Client: Which surface does the antibody cover on this EthD domain-containing protein from Actinomycetota?

Consultant: A mostly helical one, mixing exposed leucines with charged side chains. Every structure and binding effect here is a computed estimate, untested by experiment.

Client: The target is: MLLVFCVRRRPDVAADEFHRYWRDEHGPLVRSLQPAMGIVRYVQAHRLETPINDLLRASRSADAAYDGVAQLWWRSQEHFVECLATPESQAASLLLLEDETRFIDLTTSSLFVTEEVIVVDGSSDRSG

The starting Fv, numbered sequentially along each chain, is: VH: EVQLVESGGGLVKPGGSLKLSCAASGFTFSSYIMSWVRQSPEKRLEWVATILQDGNKIYYPDSVKGRFTISRDNAKNTLYLQMSSLRSDDTAIYYCTRNKNYRREMAYWGQGTILTVSS VL: DIVVTQSPKFMSTSAGDRVSITCKARQDVYDQLNWYQQKPGQSPKLLIYRASRRDTGVPDRFTGSGSGTDFTLTISSVQSEDVADYFCQQGFAYPLTFGAGTKLELK

Modelled complex:
Amino acid sequence: MLLVFCVRRRPDVAADEFHRYWRDEHGPLVRSLQPAMGIVRYVQAHRLETPINDLLRASRSADAAYDGVAQLWWRSQEHFVECLATPESQAASLLLLEDETRFIDLTTSSLFVTEEVIVVDGSSDRSG
Amino acid sequence: EVQLVESGGGLVKPGGSLKLSCAASGFTFSSYIMSWVRQSPEKRLEWVATILQDGNKIYYPDSVKGRFTISRDNAKNTLYLQMSSLRSDDTAIYYCTRNKNYRREMAYWGQGTILTVSS
Amino acid sequence: DIVVTQSPKFMSTSAGDRVSITCKARQDVYDQLNWYQQKPGQSPKLLIYRASRRDTGVPDRFTGSGSGTDFTLTISSVQSEDVADYFCQQGFAYPLTFGAGTKLELK
């Protein structure tokens, strides 16, 4: 089960400081609290500063891109609910939320659970 | 340089009220979580209140909940603690604090202001 | 509430000695344990945050160690200016809680 957090930075935080803080300060905090929250895998997708993004947006008349996407895995929805029900996980979640208010504009960000459906798998064993 | 200067302490009778202030300078005040911490005459430290950057979330221990109100004025770079229904065990030095690394360490402390609650 | 228990309450030592102060949390606080120094007549000062990280300007003779429930502040060679009260504090869960303190004196 994959939790997706589409993140926009605070207006008063420069893009380079947002990416530095997320990678170097917030990331290690998530790692240290991983046992409390039962997180199996955590991946940060940082938006690159490239004119390709402008072309992609224009090609679909899409909304402005997020500054990044956090991806967090639990073994299942059942595991996710079980982990988040503990007082320890709730305390860790509040600590993470407070750290996020330092560099993330939560009111313009989105957080939601997903189910992965693999449509194309690039890691294939053709010998089998 | 970060500076935090508390004021407003004094002598108050039990059941009384008092408002403490903390003038902040040397940093972008609106970007930081702020706290009050008190130290009893026995030198025990007790966390008293925390307020988030925009004032939307506030936390208190049970010992002061319902009697104390933390607030902030980001335009004036000032933190406040309104205290009511004061008791003798509220007697303490009250410190204004700010975190350093966006976590719950009290990295910067003011000089403190003294509250004495005595009949 | 996560009670943190500090020991010893009082320590008398000689300059140059190695001393250790312990802090035990009643439950797992991960790396969310901080240490403060308070010299006579002064406000508390942050020494160590996140169990082992020195604050800016803290001498390297101060070392924090531990994780989970058991934490130690070590002063590798005590100096006269280290005469102070020392406090641990957990930052994992509200309410934030402090140890009762350790008074360090020189003989």
């Amino acid at each position: 089960m994959l939790l997706v957090f589409c993140v926009r930075r605070r207006p008063d935080v420069a893009a380079d400081e947002f990416h530095r803080y997320w990678r170097d300060e917030h990331g290690p905090l998530v790692r240290s609290l991983q046992p409390a929250m039962g997180i199996v895998r955590y991946v940060q997708a940082h938006r690159l500063e490239t004119p390709i993004n402008d072309l992609l947006r224009a090609s679909r008349s899409a909304d402005a891109a997020y500054d990044g996407v956090a991806q967090l895995w639990w073994r299942s929805q059942e595991h996710f609910v079980e982990c988040l029900a503990t007082p320890e996980s709730q305390a860790a979640s509040l600590l993470l939320l407070e750290d996020e208010t330092r560099f993330i504009d939560l009111t313009t960000s989105s957080l939601f659970v997903t189910e992965e459906v693999i449509v194309v798998d690039g890691s294939s064993d053709r010998s089998g | 340089e970060v500076q935090l200067v508390e004021s407003g302490g004094g002598l108050v009778k039990p059941g009384g009220s008092l408002k403490l202030s903390c003038a902040a300078s040397g940093f972008t005040f609106s970007s930081y979580i702020m706290s009050w911490v008190r130290q009893s005459p026995e030198k025990r430290l007790e966390w008293v209140a925390t307020i988030l950057q925009d004032g939307n979330k506030i936390y208190y221990p049970d010992s002061v909940k319902g009697r104390f109100t933390i607030s902030r004025d980001n335009a004036k770079n000032t933190l406040y603690l309104q205290m009511s229904s004061l008791r003798s065990d509220d007697t303490a030095i009250y410190y204004c604090t700010r975190n350093k690394n966006y976590r719950r360490e009290m990295a910067y402390w003011g000089q403190g202001t003294i509250l004495t609650v005595s009949s | 509430d996560i009670v943190v228990t500090q020991s010893p309450k009082f320590m008398s030592t000689s300059a140059g000695d190695r001393v250790s102060i312990t802090c035990k949390a009643r439950q797992d606080v991960y790396d969310q344990l901080n240490w403060y120094q308070q010299k006579p007549g002064q406000s508390p000062k942050l020494l160590i945050y996140r169990a082992s990280r020195r604050d800016t300007g803290v001498p390297d003779r101060f070392t924090g160690s531990g994780s989970g429930t058991d934490f130690t502040l070590t002063i590798s060679s005590v100096q006269s200016e280290d005469v102070a009260d020392y406090f641990c504090q957990q930052g994992f869960a509200y309410p934030l809680t402090f140890g009762a303190g350790t008074k360090l004196e020189l003989k």

Say what heavy-chain Tyr32→Arg/light-chain Phe92→Tyr does to the interaction.

Consultant: It is predicted to loosen it greatly. Tyr32 hydrogen-bonds to target Arg102, while Phe92 rests against target Leu33, Glu88, Ala91 and Ala92. The mutant has no reliable pose, though two arginines facing each other could repel.

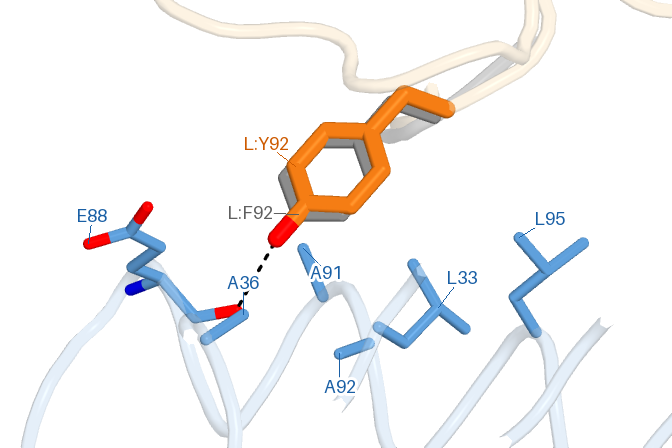
Light-chain Phe92→Tyr near target Leu33 and Ala91, with old side chains gray, new ones orange and target residues blue. Only one of the repeated predictions is pictured each time, with dashes for its possible hydrogen bonds; the description keeps to bonds found in a majority of the models.

Client: After heavy-chain Arg104→Met/light-chain Phe92→Tyr, does binding go down?

Consultant: Yes, sharply, in the prediction, and the pose becomes uncertain. Arg104, in CDR-H3, lies against target Leu95 and forms a salt bridge with Glu98. Methionine cannot supply that charge, but Tyr92 may also contribute.

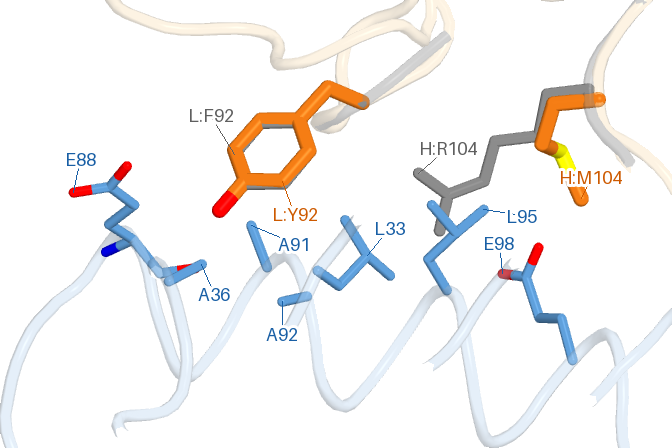
Heavy-chain Arg104→Met/light-chain Phe92→Tyr, overlaid on the parent's pose near target Leu33 and Glu98.

Client: Does heavy-chain Ile33→Gly/light-chain Tyr30→Val improve binding?

Consultant: No, modeled binding is far worse, with no dependable pose. Ile33 only grazes target Glu98, but Tyr30, in CDR-L1, covers target Leu33, Pro35, Ala36 and Glu88, hydrogen-bonding to the last two. Valine presumably lacks the reach and hydroxyl.

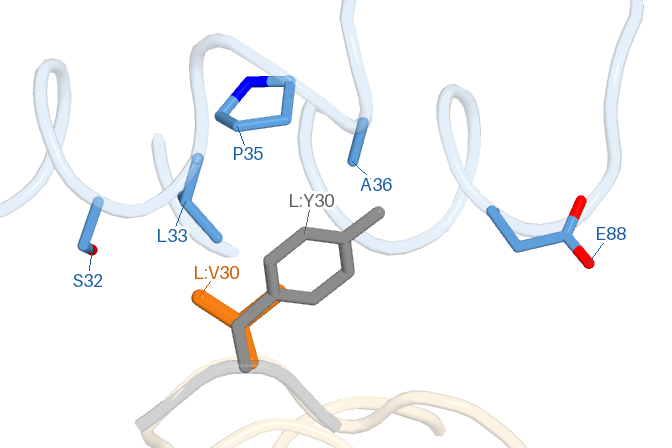
Light-chain Tyr30→Val beside target Leu33, Pro35 and Glu88.

Client: What's the effect of heavy-chain Lys57→Met/Arg103→Gly?

Consultant: Positive, and strongly so in the model. In CDR-H2, Met57 settles against target Leu97, which lysine only brushes. Arg103 gives up target Leu29 and the Glu25 backbone, while Gly103's backbone hydrogen-bonds to target Glu98. Nearby, heavy-chain Asn101 gains target Tyr21, and heavy-chain Tyr102 gains Leu29 and Leu95. Better nonpolar packing and a more flexible loop may both help. This becomes the parent.

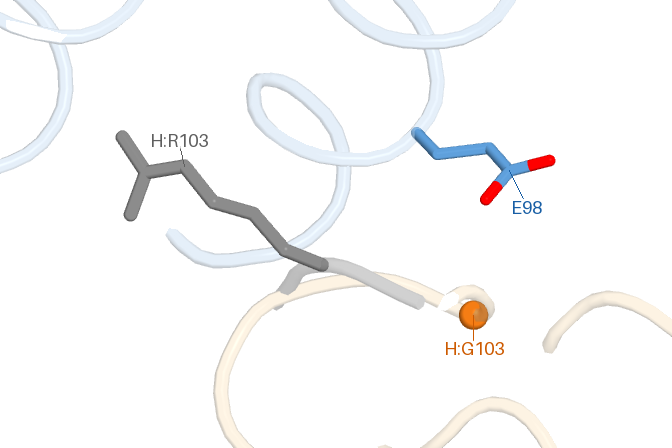
Heavy-chain Arg103→Gly near target Glu98, with the old binder overlaid on the new pose.

Client: Tell me plainly whether heavy-chain Ile33→Trp/Asn99→Asp helps or harms.

Consultant: It helps predicted binding. Ile33 now contacts just target Glu98, whereas tryptophan's broad ring spans Glu98, Asp99 and Arg102. Heavy-chain position 99, previously without a steady partner, forms a salt bridge with target Arg102. Heavy-chain Asp54 also pairs with target Arg10, and heavy-chain Tyr59 engages Glu98, apparently outweighing lost contacts at target Asp12, Tyr21 and Leu29. Both swaps join the parent.

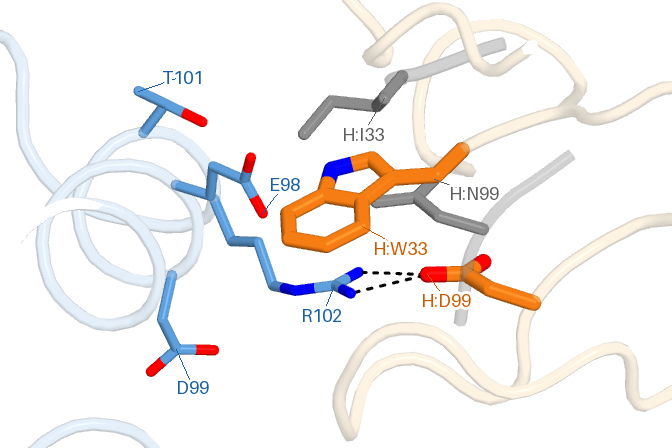
Heavy-chain Ile33→Trp/Asn99→Asp beside target Glu98, Asp99 and Arg102.

Client: What does heavy-chain Asn101→Asp/light-chain Arg50→Tyr do to the interaction?

Consultant: It loosens the modeled interaction severely, leaving the pose unresolved. In the parent, Asn101 hydrogen-bonds to target Tyr21 and Arg102, and Arg50 leans on target Leu29. Aspartate might suit Arg102, but target Glu25 is also nearby.

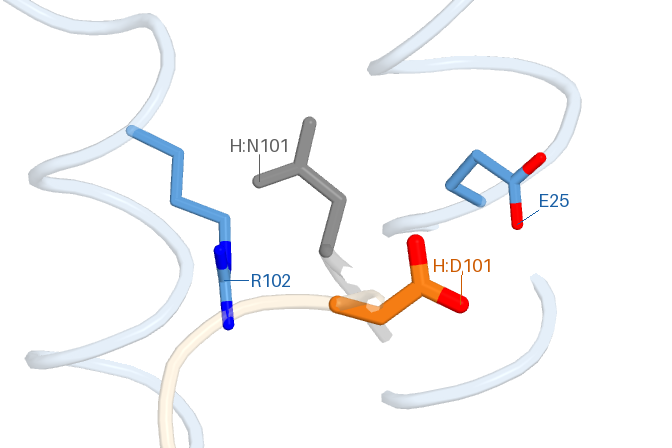
Heavy-chain Asn101→Asp, overlaid on the parent's pose near target Glu25 and Arg102.

Client: Does binding drop with light-chain Phe92→Ile/Tyr94→Thr?

Consultant: Yes, a large drop is predicted. In CDR-L3, Ile92 only skims target Leu33, Ala91 and Leu95, where phenylalanine packs closely. Thr94 loses tyrosine's contact with target Leu94 and its hydrogen bond to Glu98. These smaller side chains probably cannot reach the helices well.

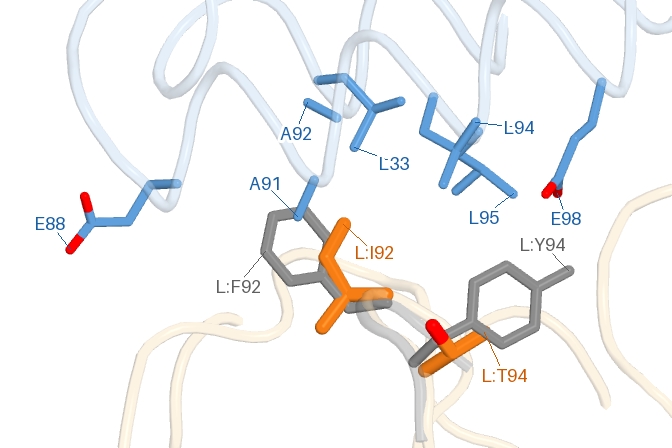
Light-chain Phe92→Ile/Tyr94→Thr facing target Leu33, Leu94 and Glu98.

Client: Is binding improved by heavy-chain Tyr59→Met/light-chain Tyr94→Arg?

Consultant: No, computed binding is much worse, and no pose is convincing. Both tyrosines touch and hydrogen-bond to target Glu98. Arginine could in principle pair with that acid, but charge seemingly cannot replace the two rings.

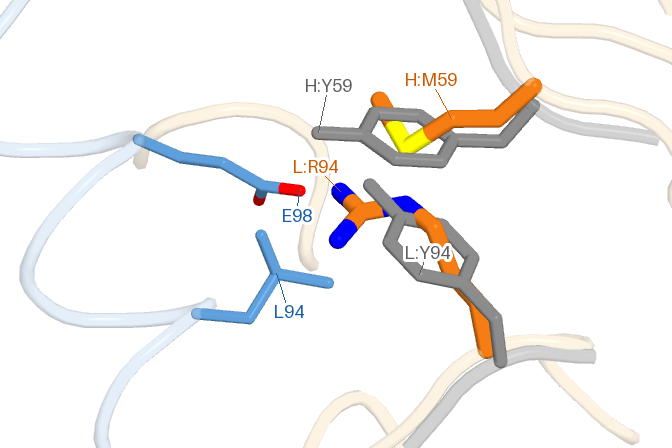
Heavy-chain Tyr59→Met/light-chain Tyr94→Arg, overlaid on the parent's pose near target Leu94 and Glu98.

Client: A verdict on heavy-chain Trp33→Ile/Tyr102→Ile?

Consultant: Negative, by prediction. Ile102 keeps target Glu25 and adds Tyr21, but Ile33 retains only target Arg102 of tryptophan's partners. The CDR-H2 bonds to target Arg10 and the Thr101 backbone also disappear. That suggests tryptophan matters, without isolating it.

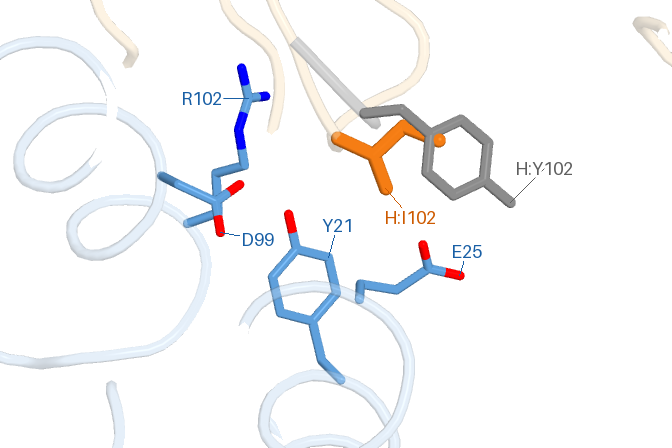
Heavy-chain Tyr102→Ile near target Tyr21 and Glu25.

Client: Does heavy-chain Asn101→Met/Arg104→Trp help or harm?

Consultant: It harms predicted binding badly, and the placement is unreliable. Methionine cannot match asparagine's hydrogen bond to target Arg102, nor tryptophan the salt bridge to target Glu98. Either loss could matter.

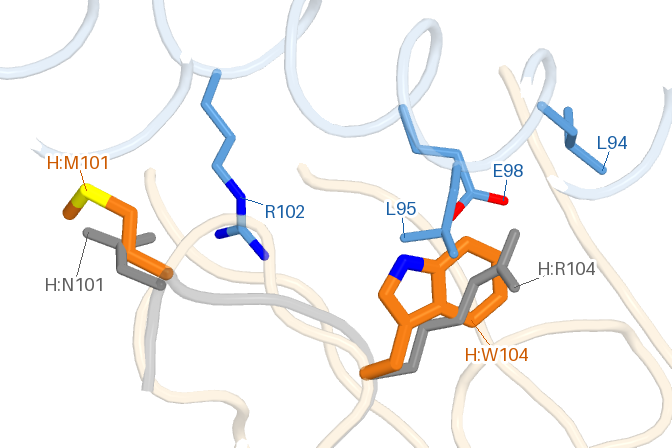
Heavy-chain Asn101→Met/Arg104→Trp, overlaid on the parent's pose near target Glu98 and Arg102.

Client: Say what happens with heavy-chain Gln53→Leu/Arg104→Gly.

Consultant: The predicted interaction becomes far looser, with no settled pose. Gln53 hydrogen-bonds to both the backbone and side chain of target Thr101, which leucine's side chain cannot do. Glycine removes the group that reaches target Leu95 and Glu98.

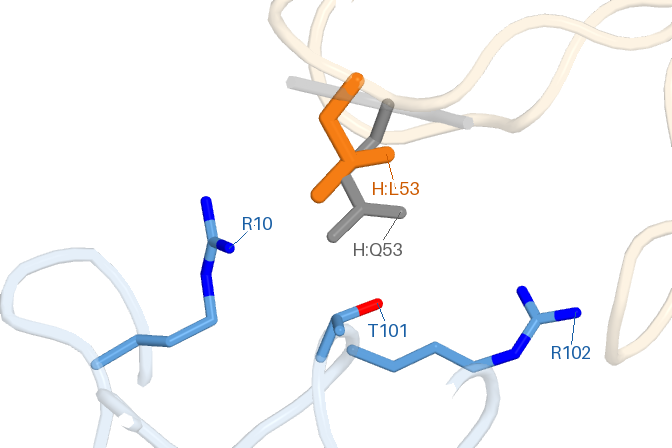
Heavy-chain Gln53→Leu, overlaid on the parent's pose near target Thr101.

Client: Does binding fall after heavy-chain Tyr59→Met/Asp99→Leu?

Consultant: Yes, steeply in the model, which finds no trustworthy pose. The swaps remove the hydroxyl bonded to target Glu98 and the acid paired with target Arg102, plausibly leaving both charges less satisfied.

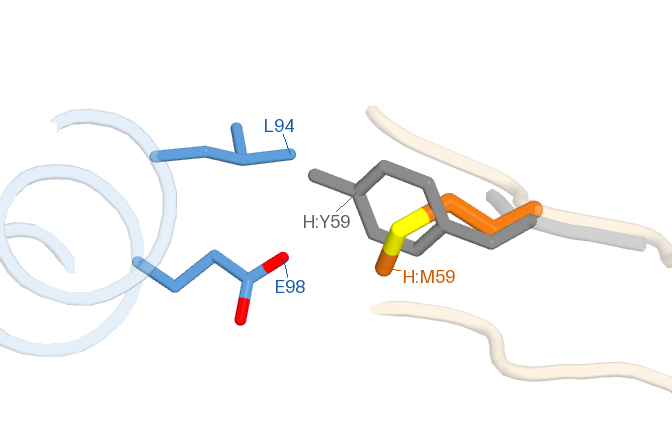
Heavy-chain Tyr59→Met, overlaid on the parent's pose near target Leu94 and Glu98.

Client: Does heavy-chain Tyr59→Phe/light-chain Tyr30→Arg improve things?

Consultant: No, expected binding is far worse and the pose doubtful. Phenylalanine keeps the ring but loses the hydroxyl that meets target Glu98. Arginine may fit poorly where Tyr30 covers nonpolar target Leu33, Pro35 and Ala36.

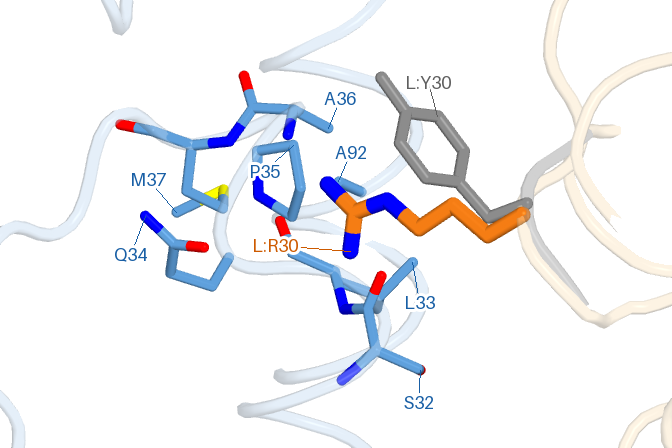
Light-chain Tyr30→Arg, overlaid on the parent's pose near target Leu33, Pro35 and Ala36.

Client: Heavy-chain Gly103→Glu/light-chain Phe92→Val?

Consultant: Negative, heavily so in the prediction, with no clear pose. Gly103's backbone hydrogen-bonds to target Arg102 in the parent, and a side chain might disturb that fit. Valine also offers target Leu33 and Ala91 less surface than phenylalanine.

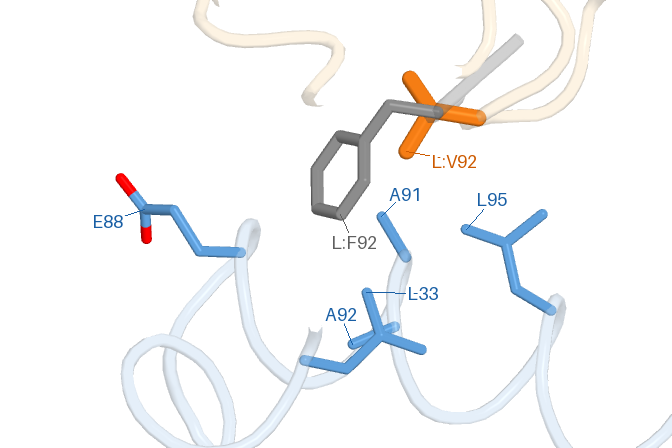
Light-chain Phe92→Val facing target Leu33, Ala91 and Ala92.

Client: Plainly, does light-chain Asp28→Ser/Tyr94→Trp help or harm?

Consultant: Neither, really: predicted binding stays level. Serine removes a negative charge near target Glu88 but hardly touches it. Tryptophan preserves the packing and hydrogen bond at target Glu98, though it loses Leu94. Small effects may cancel, and the parent stays.

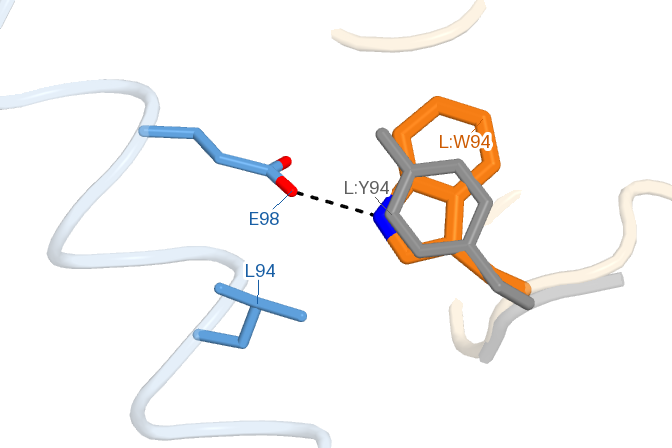
Light-chain Tyr94→Trp beside target Leu94 and Glu98.

Client: What does heavy-chain Asn101→Val/light-chain Arg53→Ile do to the interaction?

Consultant: It loosens it in the model. Valine keeps the backbone bond to target Tyr21 and packs against Tyr21 and Arg102, but both it and heavy-chain Gly103 lose their hydrogen bonds to target Arg102. Ile53 drops faint contacts with target Glu25 and Pro28. The lost bonds seem the likelier cost.

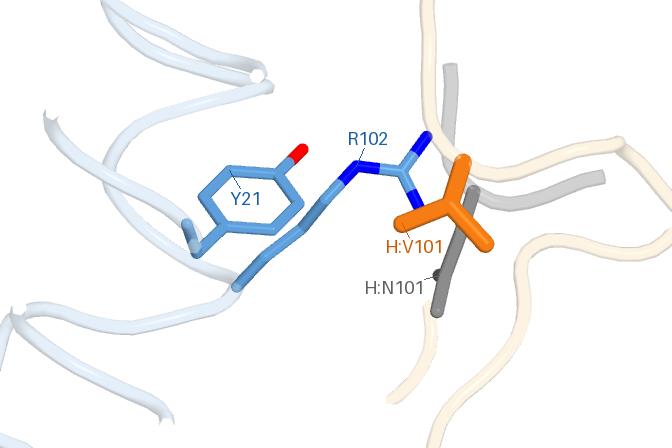
Heavy-chain Asn101→Val near target Tyr21 and Arg102.

Client: Does binding go down with heavy-chain Tyr102→Trp/light-chain Phe92→Val?

Consultant: Yes, far down, by prediction. Trp102 adds target Tyr21 and Leu29 to tyrosine's Glu25 contact. However, Val92 merely brushes target Ala91 and Leu95, and light-chain Tyr30 loses target Pro35 and its hydrogen bond to Glu88. The heavy-chain gain apparently cannot offset the weakened light-chain patch.

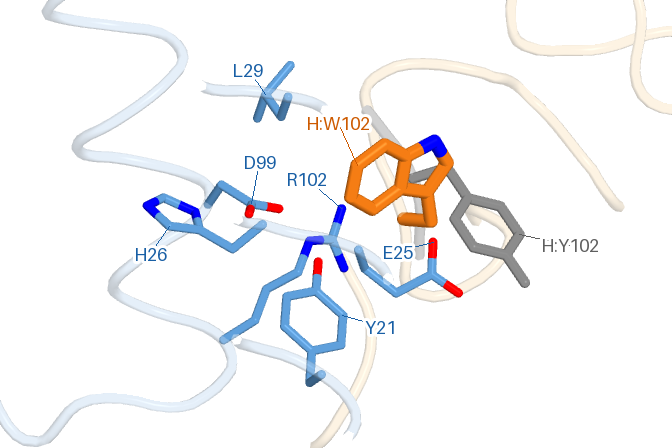
Heavy-chain Tyr102→Trp near target Tyr21, Glu25 and Leu29.

Client: Which design comes out best?

Consultant: The parent carrying heavy-chain Ile33→Trp/Lys57→Met/Asn99→Asp/Arg103→Gly, with a confidently modeled interface and far better predicted binding than the start: VH: EVQLVESGGGLVKPGGSLKLSCAASGFTFSSYWMSWVRQSPEKRLEWVATILQDGNMIYYPDSVKGRFTISRDNAKNTLYLQMSSLRSDDTAIYYCTRDKNYGREMAYWGQGTILTVSS VL: DIVVTQSPKFMSTSAGDRVSITCKARQDVYDQLNWYQQKPGQSPKLLIYRASRRDTGVPDRFTGSGSGTDFTLTISSVQSEDVADYFCQQGFAYPLTFGAGTKLELK

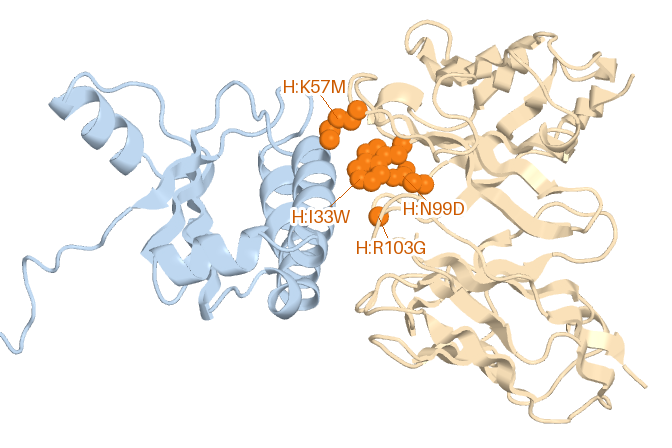
The final complex, with the target pale blue, the binder pale orange and changed side chains as orange spheres.

Client: So what does this target want?

Consultant: The predictions favor surrounding target Glu98 with heavy-chain Trp33, Tyr59 and Arg104, plus an aromatic hydrogen-bond donor at light-chain position 94. At target Arg102 they favor heavy-chain Asp99, polar Asn101 and the backbone of Gly103. Heavy-chain Gln53 and Asp54 meet target Thr101 and Arg10, while nonpolar Met57 suits target Leu97. Light-chain Tyr30 and Phe92 supply rings for the patch around target Leu33 and Ala91.

They disfavor shrinking those rings, removing the charge at heavy-chain position 104, or trading hydrogen-bonding groups for nonpolar ones. Every mutant replacing light-chain Phe92, even with tyrosine, is predicted to fare far worse. Since all swaps come in pairs, each individual preference remains an inference.